Student: The target is protein phosphatase ImpM from Ideonella sakaiensis: MALGLYGKLPCQGDFVSRRLPWEFTQAWDDWLQAGLAQARTAIGADWHQTYLTAPLWRFQLAPGVLGAGGWAGLWFASVDRVGRQFPLTLVEPLPEGWRDRYVVLEQDEAYFPVEDVALRGLDPRIAFDAFDRSIESRSLLASVPSAALASVSSGLEAVSIDIDQIGARLLRLAADVDAGAALRTAQTAGRAESCFFTWGNEHHGPMLLRCSGLPSAAEFRGFLDGRWP

The starting nanobody, numbered sequentially, is: QVQLVESGGGLVQAGGSLRLSCAASGSDFSTSTVGWYRQAPGKQRELVAAINILGSKLYADSVKGRFTISRDNAKNTVYLQMNSLKPGDTAVYYCNLKDIPGLDEKQYWGQGTQVTVSS

Modelled complex:
Amino acid sequence: MALGLYGKLPCQGDFVSRRLPWEFTQAWDDWLQAGLAQARTAIGADWHQTYLTAPLWRFQLAPGVLGAGGWAGLWFASVDRVGRQFPLTLVEPLPEGWRDRYVVLEQDEAYFPVEDVALRGLDPRIAFDAFDRSIESRSLLASVPSAALASVSSGLEAVSIDIDQIGARLLRLAADVDAGAALRTAQTAGRAESCFFTWGNEHHGPMLLRCSGLPSAAEFRGFLDGRWP
Amino acid sequence: QVQLVESGGGLVQAGGSLRLSCAASGSDFSTSTVGWYRQAPGKQRELVAAINILGSKLYADSVKGRFTISRDNAKNTVYLQMNSLKPGDTAVYYCNLKDIPGLDEKQYWGQGTQVTVSS
């Protein structure tokens, strides 16, 4: 399993996509486009500063959120070579039949080096092929216990979640909280959910969001400015 | 010219605490990954803890739950709070800063500070 990527980065003139099925990238792009459009309207005059300083978010999508499989990744605000705004996402599929909802998200040993490499993508002078090789050589699953990976069987039926059904639950965390412990406590529901985590930025502390399906376009601004409806 | 200056080492009884500091100059500290490595005599230098620009933290298994890394970007300083110290924690502790322009990682090291834990 290897990380794919989708979105924009400053060294490229247009969208890039690597190692992701079209069905994932189409749905993810639709969500981001709708969310960014509504967030831009809602944020208004502060849009450019808010977007360019938005925090990086780790995420994990349960099976049924975007198709039959699960996903784990991160995304952050980016631009193309001429400054057109669109996030960069690094993401990989979870094994078929994956049941441990947030175990990947809490693996700092896996995320730490991926976050460092991901942020190098914001340097407009980076060679894209070198960046892509650095991403391809990594996996968020490297720290996941082998028993969790090996115990999963194929054949789980996809669960379709109505995306306009909003069940977001936000936790604002103290700066010194053990985020891994908070995530482990949150693993009590067996529904098709998305979970997003950030350490925040200069304006906001750490946040953990759980949502049935993906957050709506109306909620999307919260990823950027911390103001959740 | 990047410089890293460690302080806070010393002799401590087992079960005690120490707080290491590393002040950085000559670099853009706020865009660097910083951390602590240690080396005991006759052993390889090993990672103790690191903290990246986002605040994500990484710890060696041997120190998890006992050591805490933090950074103060306004002071260009990284800290290592070491609690419940054991004789096996005895080593020279080195500050490390990774300045990563593009994908050519540049690393910088301090001179080290001795930590000695007596039984």
């Amino acid at each position: 399993m290897a990380l794919g990527l989708y979105g924009k980065l400053p060294c490229q003139g247009d969208f890039v996509s690597r190692r992701l099925p079209w069905e994932f990238t189409q749905a993810w792009d639709d969500w981001l486009q709708a969310g960014l459009a509504q967030a831009r309207t809602a944020i208004g005059a502060d849009w450019h500063q808010t977007y360019l300083t938005a925090p990086l978010w780790r995420f994990q999508l349960a099976p049924g959120v975007l198709g039959a499989g699960g996903w784990a990744g991160l995304w952050f605000a980016s631009v193309d070579r001429v400054g057109r705004q669109f996030p960069l996402t690094l993401v990989e599929p979870l094994p078929e039949g994956w049941r441990d909802r947030y175990v990947v998200l809490e693996q700092d040993e896996a995320y730490f080096p991926v976050e460092d490499v991901a942020l190098r993508g914001l340097d407009p002078r980076i060679a894209f092929d070198a960046f892509d090789r650095s991403i391809e050589s990594r996996s968020l699953l490297a720290s996941v216990p082998s028993a969790a990976l090996a115990s999963v069987s194929s054949g789980l039926e996809a669960v379709s979640i109505d995306i306009d059904q909003i069940g977001a639950r936000l936790l604002r965390l103290a700066a010194d909280v053990d985020a891994g412990a908070a995530l482990r406590t949150a693993q009590t529901a067996g529904r098709a959910e998305s979970c997003f985590f950030t350490w925040g930025n200069e304006h906001h502390g750490p946040m953990l969001l759980r949502c049935s399906g993906l957050p709506s376009a109306a909620e999307f601004r919260g990823f950027l400015d911390g103001r959740w409806p | 010219q990047v410089q890293l200056v460690e302080s806070g080492g010393g002799l401590v009884q087992a079960g005690g605490s120490l707080r290491l500091s590393c002040a950085a100059s000559g670099s853009d500290f706020s865009t660097s990954t910083v951390g602590w490595y240690r080396q005991a005599p006759g052993k390889q230098r090993e990672l103790v803890a690191a903290i990246n620009i986002l605040g994500s933290k990484l710890y060696a298994d041997s120190v998890k739950g006992r050591f805490t890394i933090s950074r103060d970007n306004a002071k260009n300083t990284v800290y290592l709070q070491m609690n419940s110290l054991k004789p096996g924690d005895t080593a020279v502790y080195y500050c490390n800063l990774k300045d990563i322009p593009g994908l050519d990682e540049k690393q910088y090291w301090g001179q080290g500070t001795q930590v000695t834990v007596s039984s």

Tutor: Every structure and outcome here is a computed prediction, not a measurement.

Student: What happens to affinity with the binder edits isoleucine 51 to tyrosine, glycine 55 to alanine and leucine 103 to tyrosine?

Tutor: Predicted affinity falls, so the start remains the parent sequence. Binder Leu103 rests against target Arg120, which tyrosine only grazes. The binder also shifts, gaining some contacts but losing its Ser56 hydrogen bond to target Arg58.

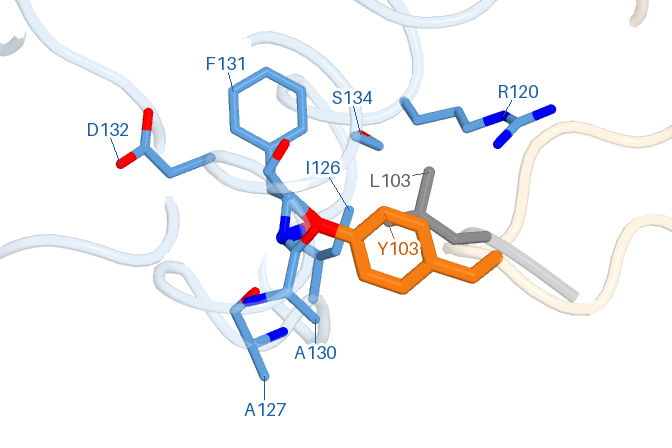
Leucine 103 to tyrosine near target Arg120 and Ala130, with the old side chain gray, the new orange and target residues blue. Dashes in these pictures mark polar contacts in a single prediction; the text counts only contacts that most of the models share.

Student: Do leucine 54 to lysine, leucine 58 to lysine and leucine 103 to arginine strengthen binding?

Tutor: Yes, predicted binding strengthens, and this mutant becomes the parent sequence. The binder repositions: its Lys54 hydrogen-bonds to the target backbone at Leu52 and Leu56, and its Lys58 adds a salt bridge to target Glu109. These may outweigh position 103 losing target Arg120.

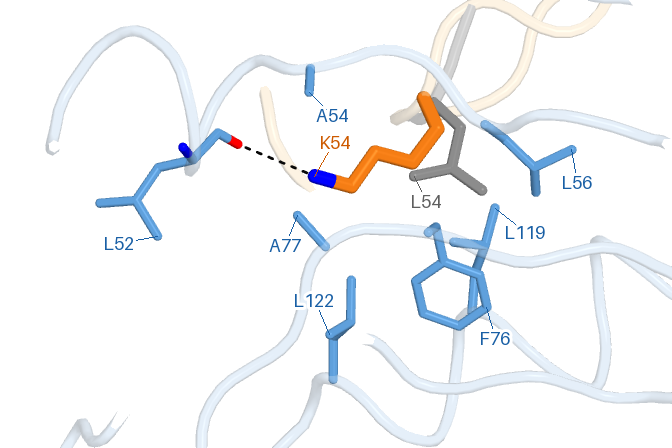
Leucine 54 to lysine near target Leu52 and Leu56, with the old binder overlaid on the new pose.

Student: Does glycine 55 to tyrosine improve, impair or maintain binding?

Tutor: It is predicted to improve binding, and is kept. Glycine hardly reaches the target, whereas tyrosine lies against target loop residues Asn201 and Glu202 and hydrogen-bonds to the latter, which probably explains the gain.

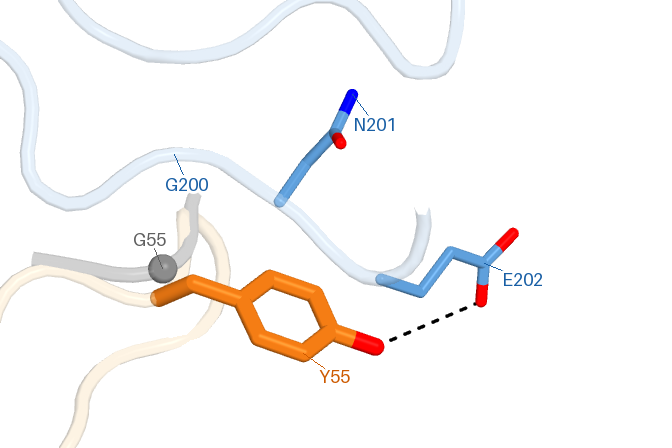
Glycine 55 to tyrosine beside target Asn201 and Glu202.

Student: How does affinity respond to alanine 50 to phenylalanine, lysine 54 to serine, isoleucine 100 to phenylalanine and arginine 103 to lysine?

Tutor: Predicted affinity falls sharply. The binder's short Ser54 loses target Leu119 and the hydrogen bonds to the target backbone, while the phenylalanines find no new partners. No single edit can be blamed.

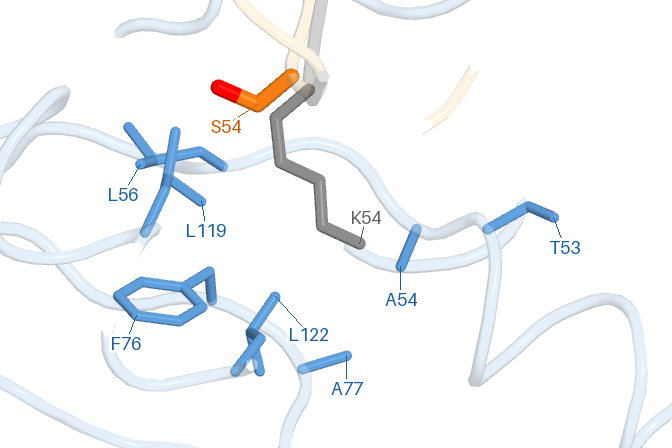
Lysine 54 to serine near target Leu56 and Leu119.

Student: Do asparagine 52 to glycine, tyrosine 55 to valine and tyrosine 59 to histidine strengthen binding?

Tutor: No, predicted binding gets much weaker, and the mutant cannot be placed reliably. Glycine and valine lack the groups that hydrogen-bond to target Glu115 and Glu202, a possible cause.

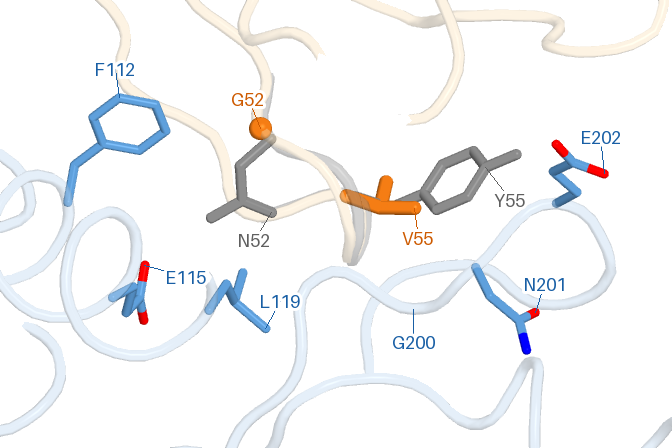
Tyrosine 55 to valine and asparagine 52 to glycine, with target Glu115 and Glu202.

Student: What is your estimate for tyrosine 55 to isoleucine, lysine 57 to phenylalanine and lysine 58 to asparagine?

Tutor: They are expected to impair binding greatly. Much of the packing survives, but the hydrogen bonds to target Glu202 and Trp199 and the salt bridge to Glu109 disappear, suggesting that polar contacts matter here.

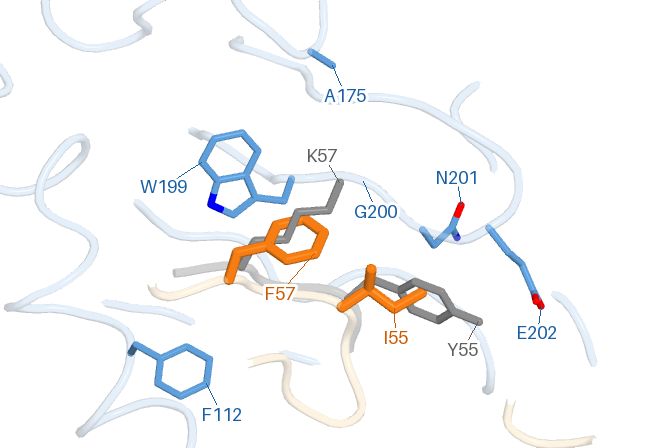
Tyrosine 55 to isoleucine and lysine 57 to phenylalanine, with target Trp199 and Glu202.

Student: What happens to affinity with arginine 103 to leucine?

Tutor: Predicted affinity holds steady, and the parent sequence stays. Arginine only brushes target Arg125; leucine meets target Ile126 and Ala130, and its backbone hydrogen-bonds to Arg120. The contacts don't explain why this brings no gain.

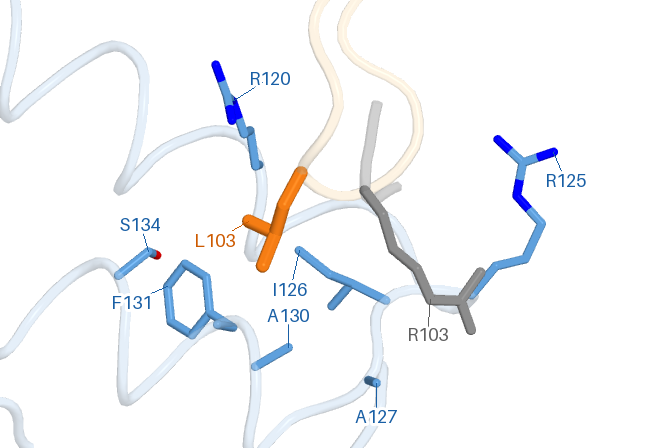
Arginine 103 to leucine near target Arg120, Ile126 and Ala130.

Student: Do asparagine 52 to methionine, lysine 54 to phenylalanine, tyrosine 55 to glycine and glycine 102 to threonine strengthen binding?

Tutor: No, modelled binding is far weaker, with no trustworthy pose. Removing the helpful Tyr55 from the binder, along with its Asn52 hydrogen bond to target Glu115, plausibly contributes.

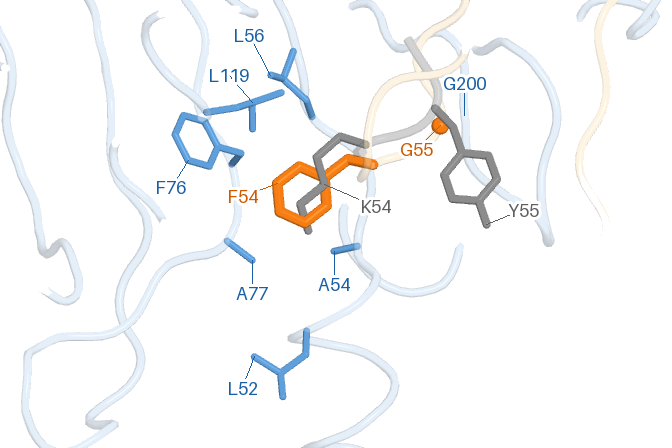
Lysine 54 to phenylalanine and tyrosine 55 to glycine, with target Leu56 and Gly200.

Student: Do tyrosine 55 to asparagine, isoleucine 100 to tyrosine and proline 101 to asparagine improve, impair or maintain binding?

Tutor: They are expected to maintain it, and aren't kept. Binder Asn55 hydrogen-bonds to the backbone of target Trp199 and Gly200, perhaps replacing the Glu202 bond. Binder Tyr100 adds a backbone hydrogen bond to target Arg125, while position 101 loosens from target Asp123.

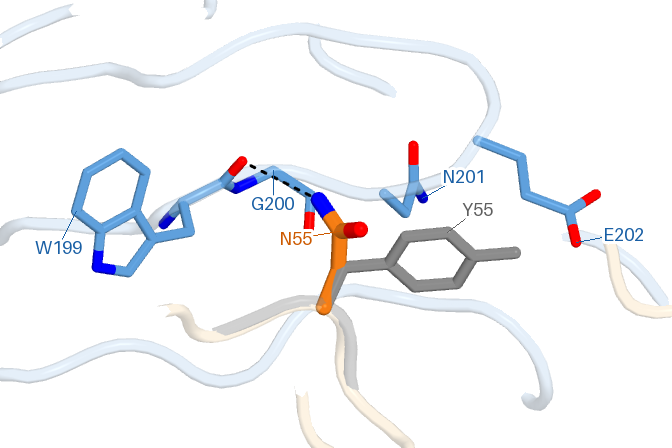
Tyrosine 55 to asparagine beside target Trp199 and Gly200.

Student: How does affinity change with lysine 54 to glutamate, tyrosine 55 to tryptophan, isoleucine 100 to methionine and glycine 102 to alanine?

Tutor: Computed affinity falls. Binder positions 54 and 55 keep their packing but lose their hydrogen bonds, and position 102 loses its bond to target Asp123. Glutamate cannot donate to backbone carbonyls as lysine can, which may contribute.

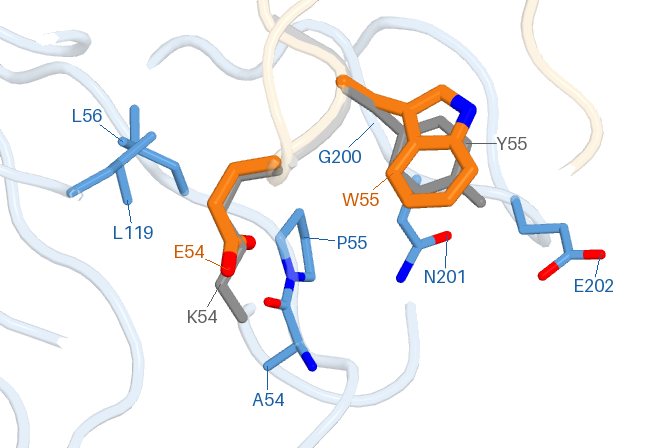
Lysine 54 to glutamate and tyrosine 55 to tryptophan, with target Leu56 and Glu202.

Student: Is binding stronger with tyrosine 55 to asparagine, serine 56 to isoleucine, lysine 57 to serine and lysine 58 to isoleucine?

Tutor: No, it is predicted to be much weaker, and the binder's placement is uncertain. Isoleucines cannot reproduce serine's hydrogen bond to target Glu115 or lysine's salt bridge to Glu109, which could be part of the reason.

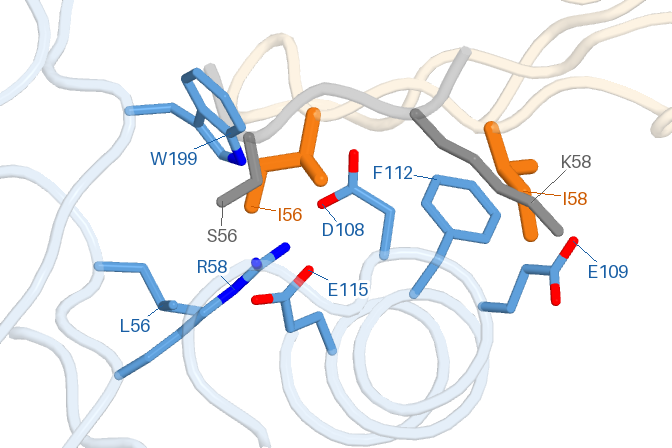
Serine 56 to isoleucine and lysine 58 to isoleucine, with target Glu109 and Glu115.

Student: What is your estimate for asparagine 52 to glycine, lysine 54 to proline, serine 56 to arginine and tyrosine 59 to asparagine?

Tutor: They are predicted to impair binding severely, leaving no dependable structure. The binder's Asn52 and Ser56, partners of target Glu115, are replaced together, and proline may distort their loop.

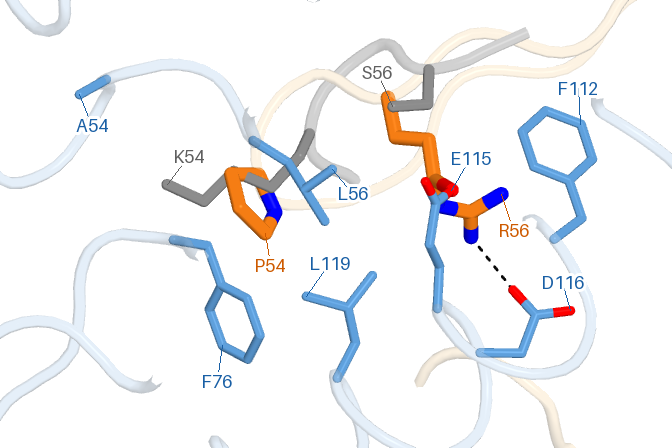
Lysine 54 to proline and serine 56 to arginine, with target Leu56 and Glu115.

Student: What happens to affinity with alanine 50 to tyrosine, serine 56 to lysine and glycine 102 to arginine?

Tutor: Predicted affinity drops steeply, and no convincing pose emerges. The binder's small Ala50 and Ser56 sit against target Phe112, so bulkier replacements may crowd that helix.

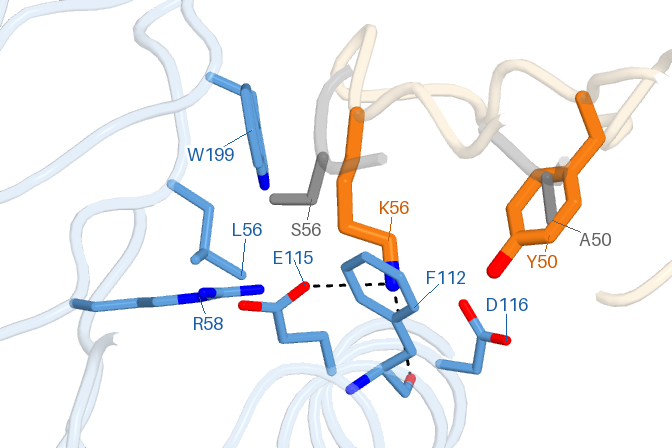
Serine 56 to lysine and alanine 50 to tyrosine, with target Phe112 and Glu115.

Student: Do lysine 54 to leucine, lysine 58 to asparagine, tyrosine 59 to phenylalanine and proline 101 to leucine strengthen binding?

Tutor: Yes, predicted binding strengthens, making this the parent sequence. Binder Leu54 trades hydrogen bonds for hydrophobic contact with target Phe76, and binder Asn58 gives up the salt bridge but meets target Asp108. Binder Phe59 settles against target Trp199, which tyrosine only skims. Binder Leu101 exchanges target Asp123 for Arg120 and a backbone hydrogen bond to Arg125. The edits' separate contributions are unknown.

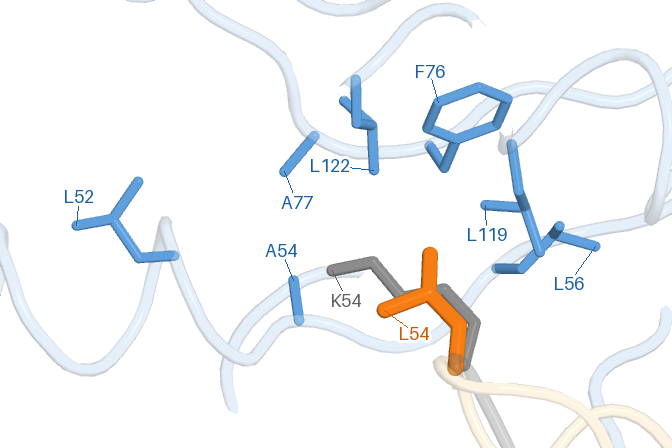
Lysine 54 to leucine among target Leu56, Phe76 and Leu119.

Student: Which design is best overall?

Tutor: That last mutant, predicted to bind far better than the start: QVQLVESGGGLVQAGGSLRLSCAASGSDFSTSTVGWYRQAPGKQRELVAAINILYSKNFADSVKGRFTISRDNAKNTVYLQMNSLKPGDTAVYYCNLKDILGRDEKQYWGQGTQVTVSS

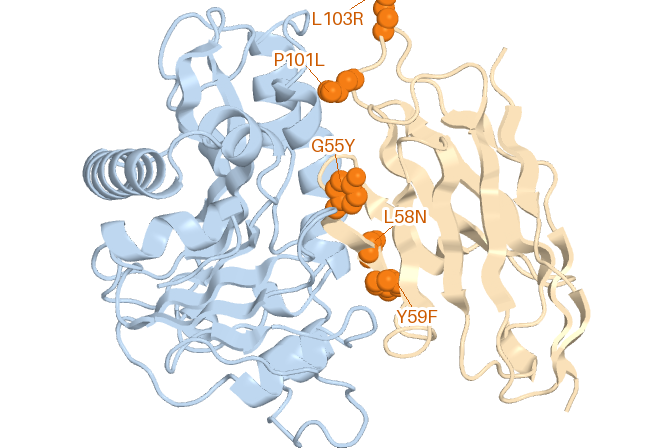
The final complex, target pale blue and binder pale orange, with side chains that differ from the start as orange spheres.

Student: What does this target want from a binder?

Tutor: The predictions favor an interface carried by the binder's CDR2 loop. Its Asn52 and Ser56 hydrogen-bond to target Glu115, with its small Ala50 against target Phe112. Position 54 suits leucine or lysine, long enough to reach target Leu119. Position 55 suits a side chain that hydrogen-bonds to the target's Trp199–Glu202 loop, and tyrosine there is the only gain isolated to one edit. Binder Asn58, Phe59 and Leu101 are favored as a set with Leu54, while position 103 accepts arginine or leucine.

The predictions disfavor replacing binder Asn52 or Ser56, aromatic bulk at 50, serine or glutamate at 54, and valine or isoleucine at 55, though each warning comes from combined edits.